Scientist: The target is a DUF3577 domain-containing protein from Pseudomonadota.

Its sequence is: MSTATNETAVSTTATTPAAAEKQPKTHLDLHTTGIGYLNRVREVKVKKGSFWACSIAALHGDINDPETTYFDCKIEGAEALERVQFLLSAVEQNKKVTVSFKIGDIYAETFQYKSGDKAGQTGVSIKGRLLQIRSAKIDGMPVDFAEQNRFAA

The starting minibinder is: GKYARQKKDFEEWVEQAPEAWAALNDAHYDAKEIKKAKGKNAKKKIDRLFEKVFKKYGMSKSQQQFAKTKFGEQLARS

Structure prediction before any mutation:
């Protein structure tokens, strides 16, 4: 069967030297990826300072009639934060900001509604850590994050 | 002012129900497309989009009015 090869794959291996050291894993991954709308970018004050947060309305299902699942995220990672902050003005203007995202460590959290017709009822929020924004569009126009680095404003 | 109080009250509510704000923005995105299509029933369709969100999240009349004003102004500019 195999001629000492599976070998097309072996031959094409980039005999890539692992010239750079690989660090062993130190964390277990629970990742959720997809496309969604970026909303509610804000700074949240806590006892130990502050962190940045956002909501992602993640789209799934039929592309012509998608369903949405909402995530409330703490923004982690310096690059993810820079990208979200670059998008902040568009989000505040309620423009359609579409992102390709990676969210880590999702979990459910309950809360109590304090006002409105649901006051006293329990709601559920899905929380997570926004790890990456890989790409974005503002009202259908792609964002060039490489240019962001040159024109950091 | 009355607007400033409505805005503050709405923002406090959004802290409790962040999914509601995201859903309002989803409705707004669809409302912009309906307005661009310029159909006879655009206003009625847009109103129904927002009414669905208001009901789903149990928004008070004050919260509904603030949202209608905010997104209505933005639609008028688009």
């Amino acid at each position: 069967m195999s001629t000492a090869t599976n070998e097309t794959a072996v031959s094409t291996t980039a005999t890539t030297p692992a010239a750079a050291e690989k660090q062993p894993k130190t964390h277990l991954d629970l990742h959720t990826t997809g496309i969604g709308y970026l909303n509610r970018v804000r700074e949240v004050k806590v006892k130990k300072g502050s962190f940045w947060a956002c909501s992602i309305a993640a789209l799934h299902g039929d592309i012509n009639d998608p369903e949405t699942t909402y995530f409330d995220c703490k923004i982690e990672g310096a690059e993810a934060l820079e990208r979200v902050q670059f998008l902040l003005s568009a989000v505040e203007q309620n423009k359609k900001v579409t992102v390709s995202f990676k969210i880590g460590d999702i979990y459910a959290e309950t809360f109590q509604y304090k006002s409105g017709d649901k006051a006293g009822q329990t709601g559920v929020s899905i929380k997570g850590r926004l790890l990456q924004i890989r790409s974005a569009k503002i009202d259908g126009m792609p964002v060039d994050f490489a240019e962001q680095n040159r024109f950091a404003a | 002012g009355k607007y400033a109080r409505q805005k503050k009250d709405f923002e406090e509510w959004v802290e409790q129900a962040p999914e509601a704000w995201a859903a309002l923005n989803d409705a707004h995105y669809d409302a912009k497309e309906i307005k661009k299509a310029k159909g006879k029933n655009a206003k009625k369709k847009i109103d129904r989009l927002f009414e669905k969100v208001f009901k789903k999240y149990g928004m008070s009349k004050s919260q509904q009015q603030f949202a209608k004003t905010k997104f209505g102004e933005q639609l008028a500019r688009s």

All structures and outcomes here are computed, and none is confirmed by experiment. What does H28D+F71N do?

Colleague: Computed binding goes down sharply. The binder's His28 in helix 2 and Phe71 in helix 4 each only graze the target's Asn94. This candidate cannot be placed reliably on the target, and the two mutations' effects cannot be separated.

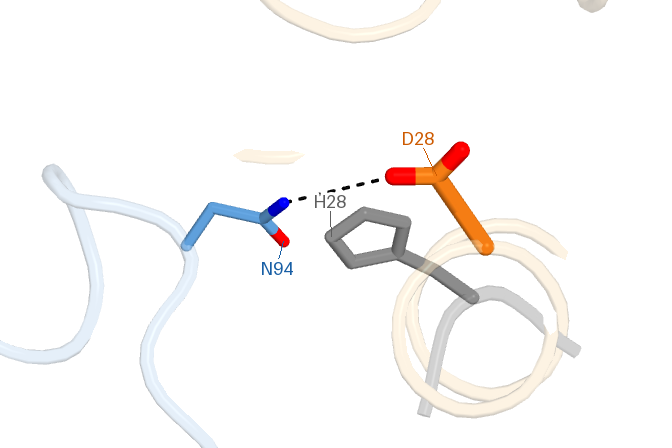
H28D is shown near target Asn94, with the old side chain gray, the new one orange and target residues blue. Here and below, any dashes link polar atoms that lie close in one sampled model; the text goes by what most predictions agree on, which may be fewer bonds.

Scientist: What about K56N, in helix 3?

Colleague: It is predicted to bind more weakly. Lys56 has a backbone hydrogen bond with the target's Lys118. Asparagine is shorter and uncharged, but its contacts are uncertain, leaving the cause unclear.

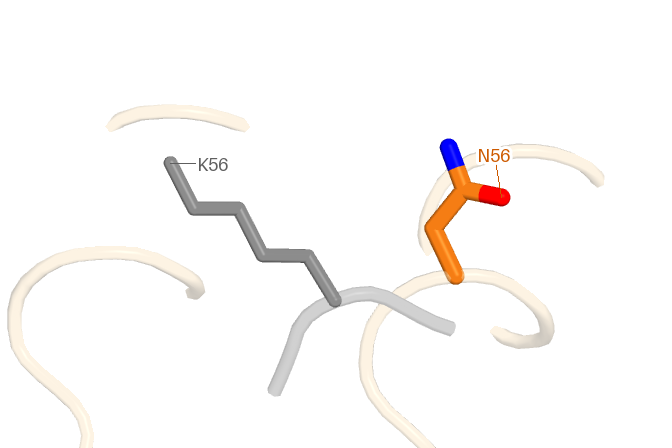
K56N is shown, with no target residue near enough to draw.

Scientist: And A22S+Q74K?

Colleague: The calculation strongly disfavors the pair. Ala22 in helix 2 rests against the target's Tyr70, while Gln74 in helix 4 touches and hydrogen-bonds to its Asn94. With a hydroxyl and a positive charge added together, no dependable bound arrangement emerges.

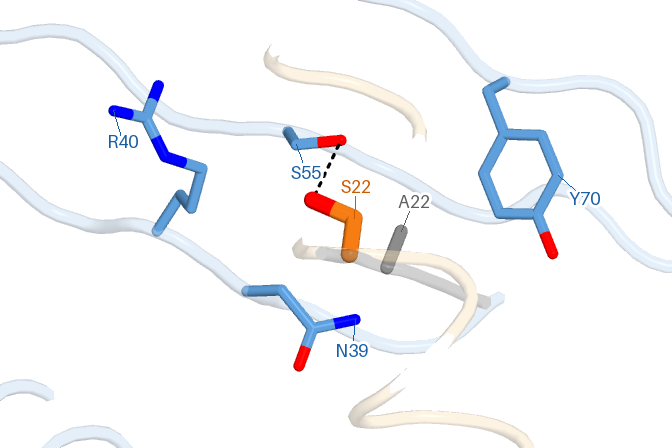
A22S is shown among target Asn39, Arg40, Ser55 and Tyr70.

Scientist: How does F71T fare?

Colleague: It is predicted to bind much worse, with no clear placement. Phe71's glancing contact with target Asn94 hardly explains that, so perhaps the ring supports the binder's own fold.

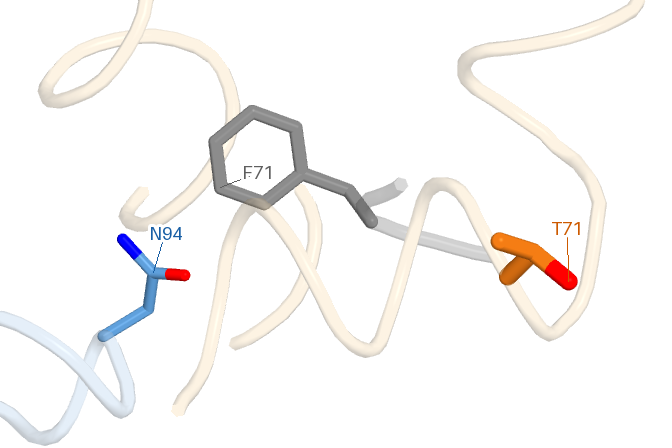
F71T is overlaid on the earlier design's pose, near target Asn94.

Scientist: What happens with A22S alone?

Colleague: Computed binding goes up, and this candidate replaces the start as the reference. Ser22 keeps alanine's contact with target Tyr70 and adds a hydrogen bond to Asn39, suggesting that a small polar group suits this spot. It also implicates Q74K in the earlier pair's decline.

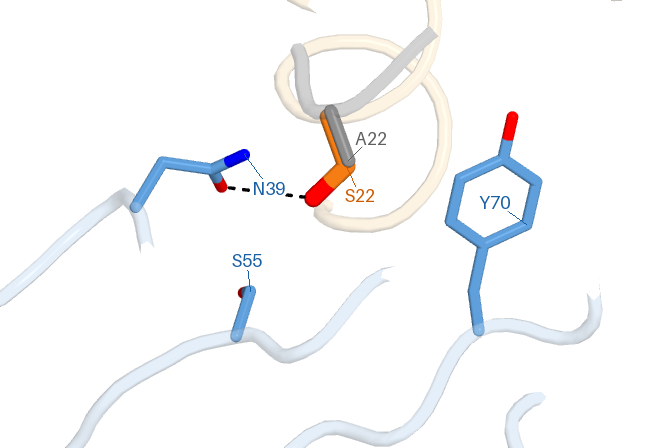
A22S is shown with target Asn39, Ser55 and Tyr70.

Scientist: On that reference, what about E19I in helix 2?

Colleague: It is computed to be very unfavorable. Glu19 lies against target Tyr70, whereas the isoleucine candidate has no trustworthy placement. A branched hydrophobic side chain may fit poorly where a flexible polar one sits.

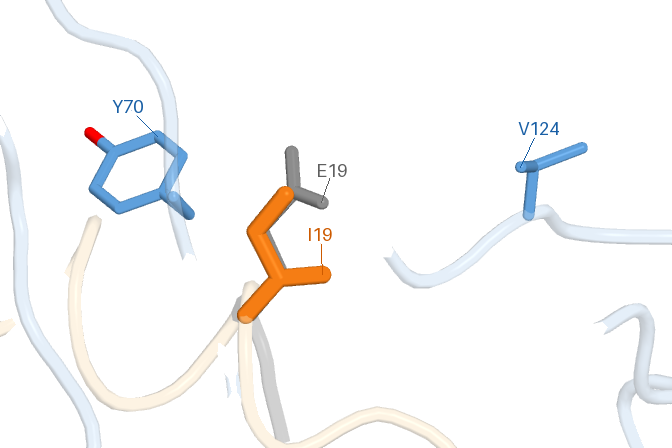
E19I is shown beside target Tyr70 and Val124.

Scientist: And W21N, in the same helix?

Colleague: Computed binding falls steeply. Asn21 still touches target Arg40, as Trp21 does, and binder Asn25 even gains a hydrogen bond to target Asn39. Probably a small amide cannot replace the broad aromatic face that tryptophan offers an arginine.

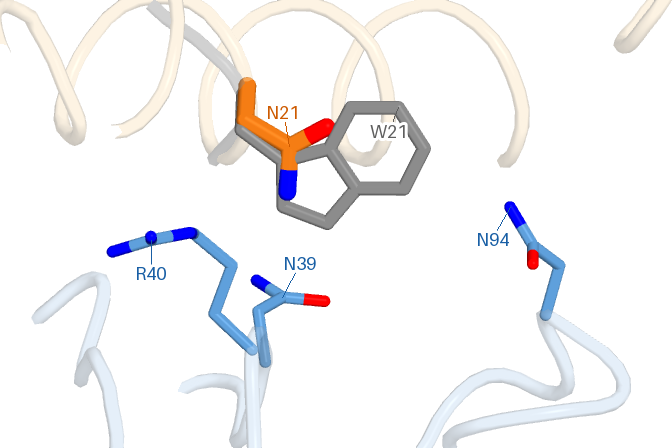
W21N is shown with target Asn39, Arg40 and Asn94.

Scientist: What does F71D give?

Colleague: Much weaker predicted binding. The light touch on target Asn94 gives way to an uncertain arrangement. Asparagine, threonine and aspartate are all smaller and more polar than phenylalanine, which fits a structural role for the ring.

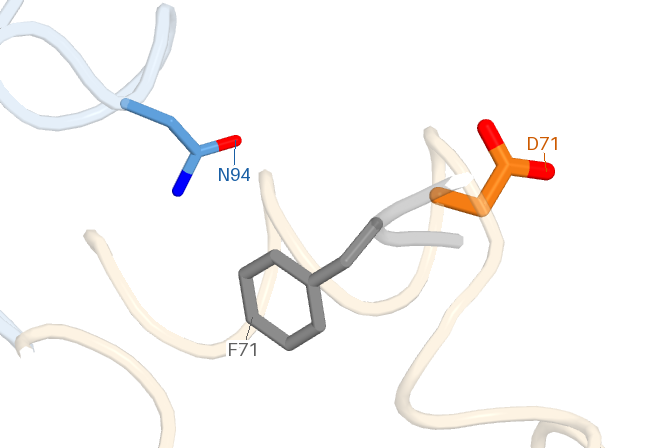
F71D is superimposed on the earlier design's pose, beside target Asn94.

Scientist: How about W13F, in helix 1?

Colleague: It is predicted to bind better and joins A22S in the reference. Trp13 only brushes the target's Tyr113 and Ser115, while Phe13 settles against Tyr113. The smaller ring seems to fit better, although binder Val14 loses contact with target Arg40.

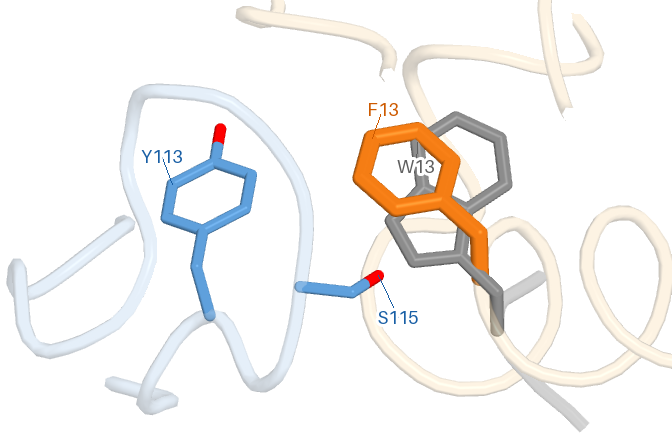
W13F is shown next to target Tyr113 and Ser115.

Scientist: What is the effect of S22N?

Colleague: The calculation heavily disfavors it. Asn22 stays against target Tyr70 but lacks serine's hydrogen bond to Asn39. Polarity alone is apparently insufficient, and the larger amide may be hard to accommodate.

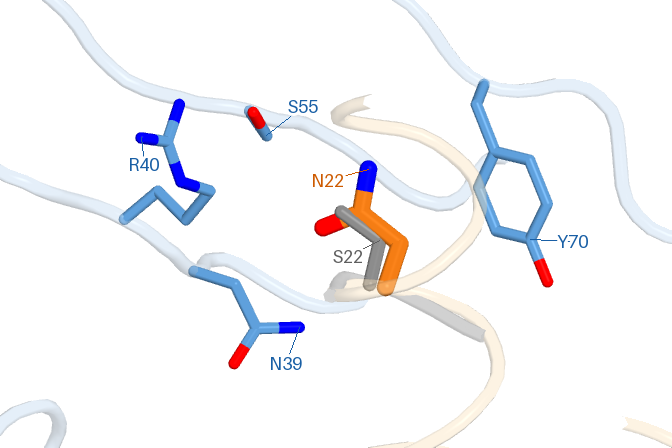
S22N is shown among target Asn39, Arg40, Ser55 and Tyr70.

Scientist: And Y29D, further along helix 2?

Colleague: That candidate is predicted to bind far more weakly. Tyr29 nestles against the target's Tyr37 and Lys96. Aspartate's position is unresolved, but a short carboxylate is unlikely to cover the same surface.

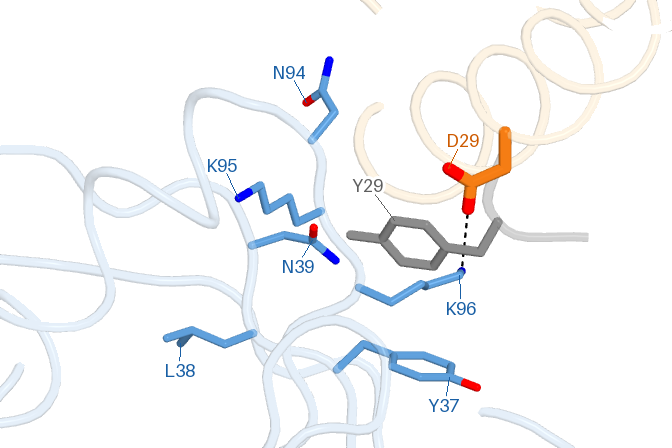
Y29D is shown with target residues including Tyr37, Asn39 and Lys96.

Scientist: What about G58Y, in the loop after helix 3?

Colleague: It is computed to be highly unfavorable. Gly58 makes a backbone-to-backbone hydrogen bond with target Asp117, and with tyrosine no reliable complex is modelled. The loop may need glycine's compactness or backbone freedom.

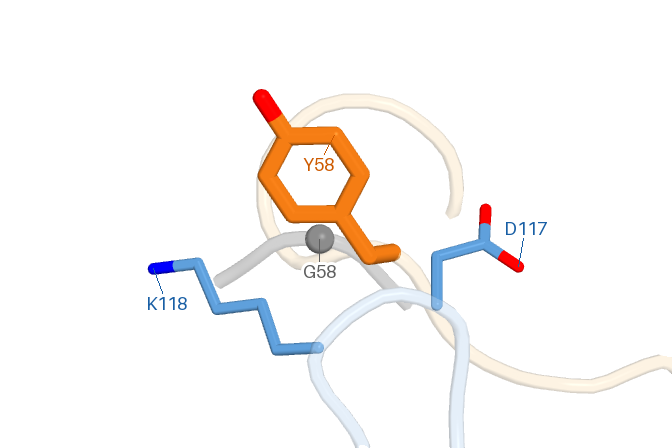
G58Y is shown near target Asp117 and Lys118.

Scientist: How does E19I do now that Phe13 is present?

Colleague: Computed binding again drops a long way. This time Ile19 visibly retains glutamate's contact with target Tyr70, while the hydrogen bond to target Asn39 passes from binder Ser22 to Tyr29. These contacts do not clearly explain so large a loss.

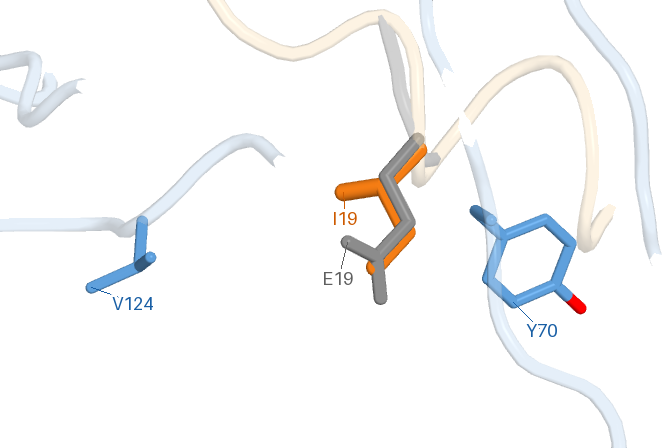
E19I is shown with target Tyr70 and Val124.

Scientist: And Q74L, in helix 4?

Colleague: The calculation favors it, so it enters the reference. Leu74 gives up glutamine's hydrogen bond to target Asn94 but still leans on that residue. Nonpolar packing or leucine's preference for helices may compensate. Target Asn39 again switches from binder Ser22 to Tyr29, so that switch need not be harmful.

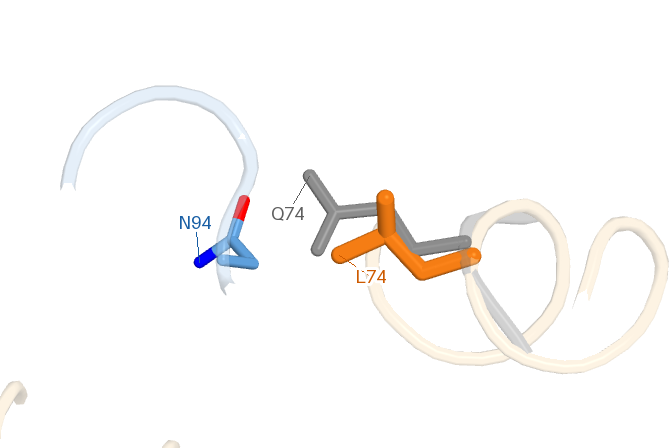
Q74L is shown beside target Asn94.

Scientist: What comes of E15W+G58K?

Colleague: The pair is predicted to bind far worse, and how it would sit is unclear. In the reference, Glu15 in helix 1 scarcely reaches target Arg40, and Gly58 bonds to the backbone of target Asp117. Losing glycine is a plausible cause, given G58Y, but the bulky tryptophan could contribute.

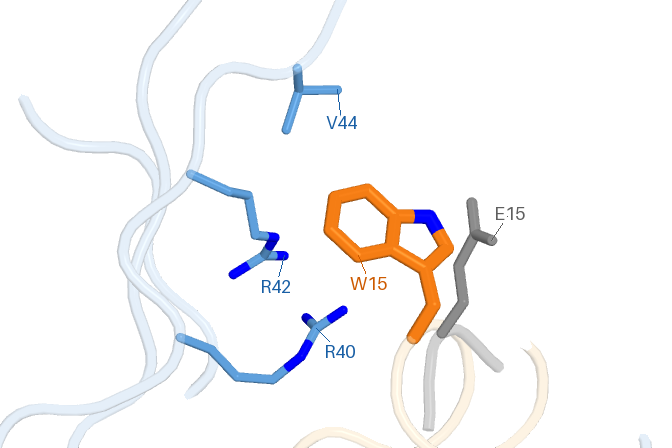
E15W is overlaid on the earlier design's pose, near target Arg40, Arg42 and Val44.

Scientist: And E19S+D26V, both in helix 2?

Colleague: This candidate is predicted to bind more tightly and becomes the reference. Ser19 maintains the contact with target Tyr70, while position 26 trades a hydrogen bond to Tyr70 for packing against target Tyr37. The binder's Pro18 and Ala23 now meet the target's Asp72 and Tyr70 respectively, and Ser22 hydrogen-bonds to target Ser55. Removing two acidic side chains may seat the helix better on the target's strands, though neither mutation can be credited alone.

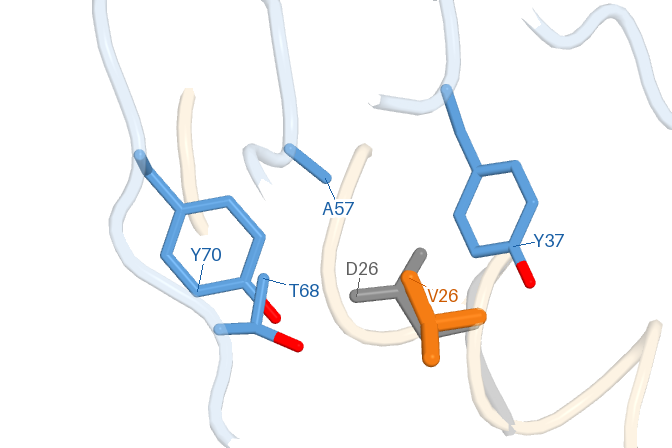
D26V is shown among target Tyr37, Ala57, Thr68 and Tyr70.

Scientist: What does S22Y do?

Colleague: Computed binding goes down greatly. Serine's hydrogen bond to target Ser55 is lost, yet Tyr22 touches the target's Arg40, Ser55, Tyr70 and Asp72, and hydrogen-bonds to Asp72. Binder Ala17 reaches target Tyr113 and Lys32 bonds to the backbone of target Asn94, while Pro18 leaves Asp72. Despite the added contacts, the large ring may disturb the helix's seating.

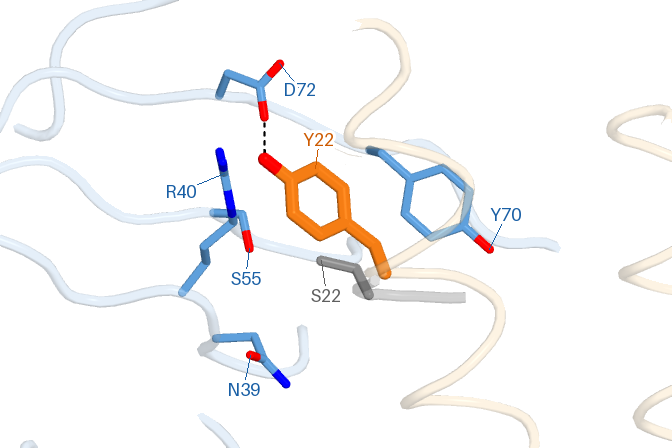
S22Y is shown with target Asn39, Arg40, Ser55, Tyr70 and Asp72.

Scientist: Which candidate is best overall?

Colleague: The one carrying W13F+E19S+A22S+D26V+Q74L. It is predicted to bind far better than the start, with a confidently modelled interface.

Its sequence is: GKYARQKKDFEEFVEQAPSAWSALNVAHYDAKEIKKAKGKNAKKKIDRLFEKVFKKYGMSKSQQQFAKTKFGELLARS

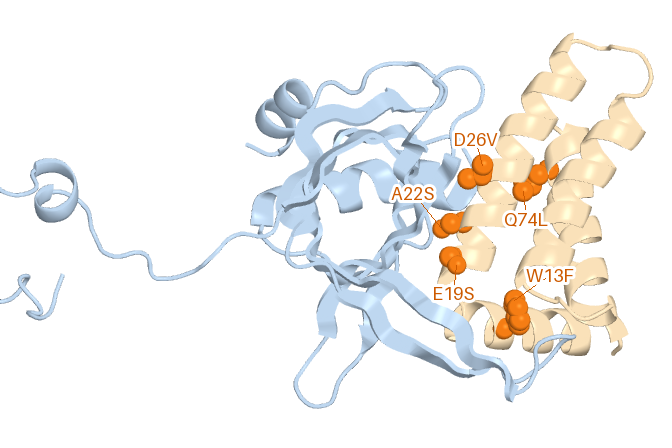
The final complex is shown with the target pale blue, the binder pale orange and side chains that differ from the start as orange spheres.

Scientist: So what does this target want from a binder?

Colleague: The predictions favor helix 2 lying against the target's strands, with aromatic Trp21 on the target's Arg40 and Tyr29 on its Tyr37 and Lys96. Position 22 does best with a small hydroxyl side chain near target Ser55 and Tyr70, and compact, neutral Ser19 and Val26 are favored together. Outside that helix, the calculation prefers Phe13 against target Tyr113 and nonpolar Leu74 against target Asn94. It also favors keeping Lys56 and Gly58 at the target's Asp117–Lys118 loop.

The final model includes salt bridges from binder Glu15 and Lys32 to target Arg40 and Asp139 respectively, though no candidate isolates their worth. The predictions argue against larger side chains at binder positions 22 and 58, isoleucine at 19, probably lysine at 74, and small polar replacements for the rings at 21, 29 and 71, even though Phe71 has so little contact with the target.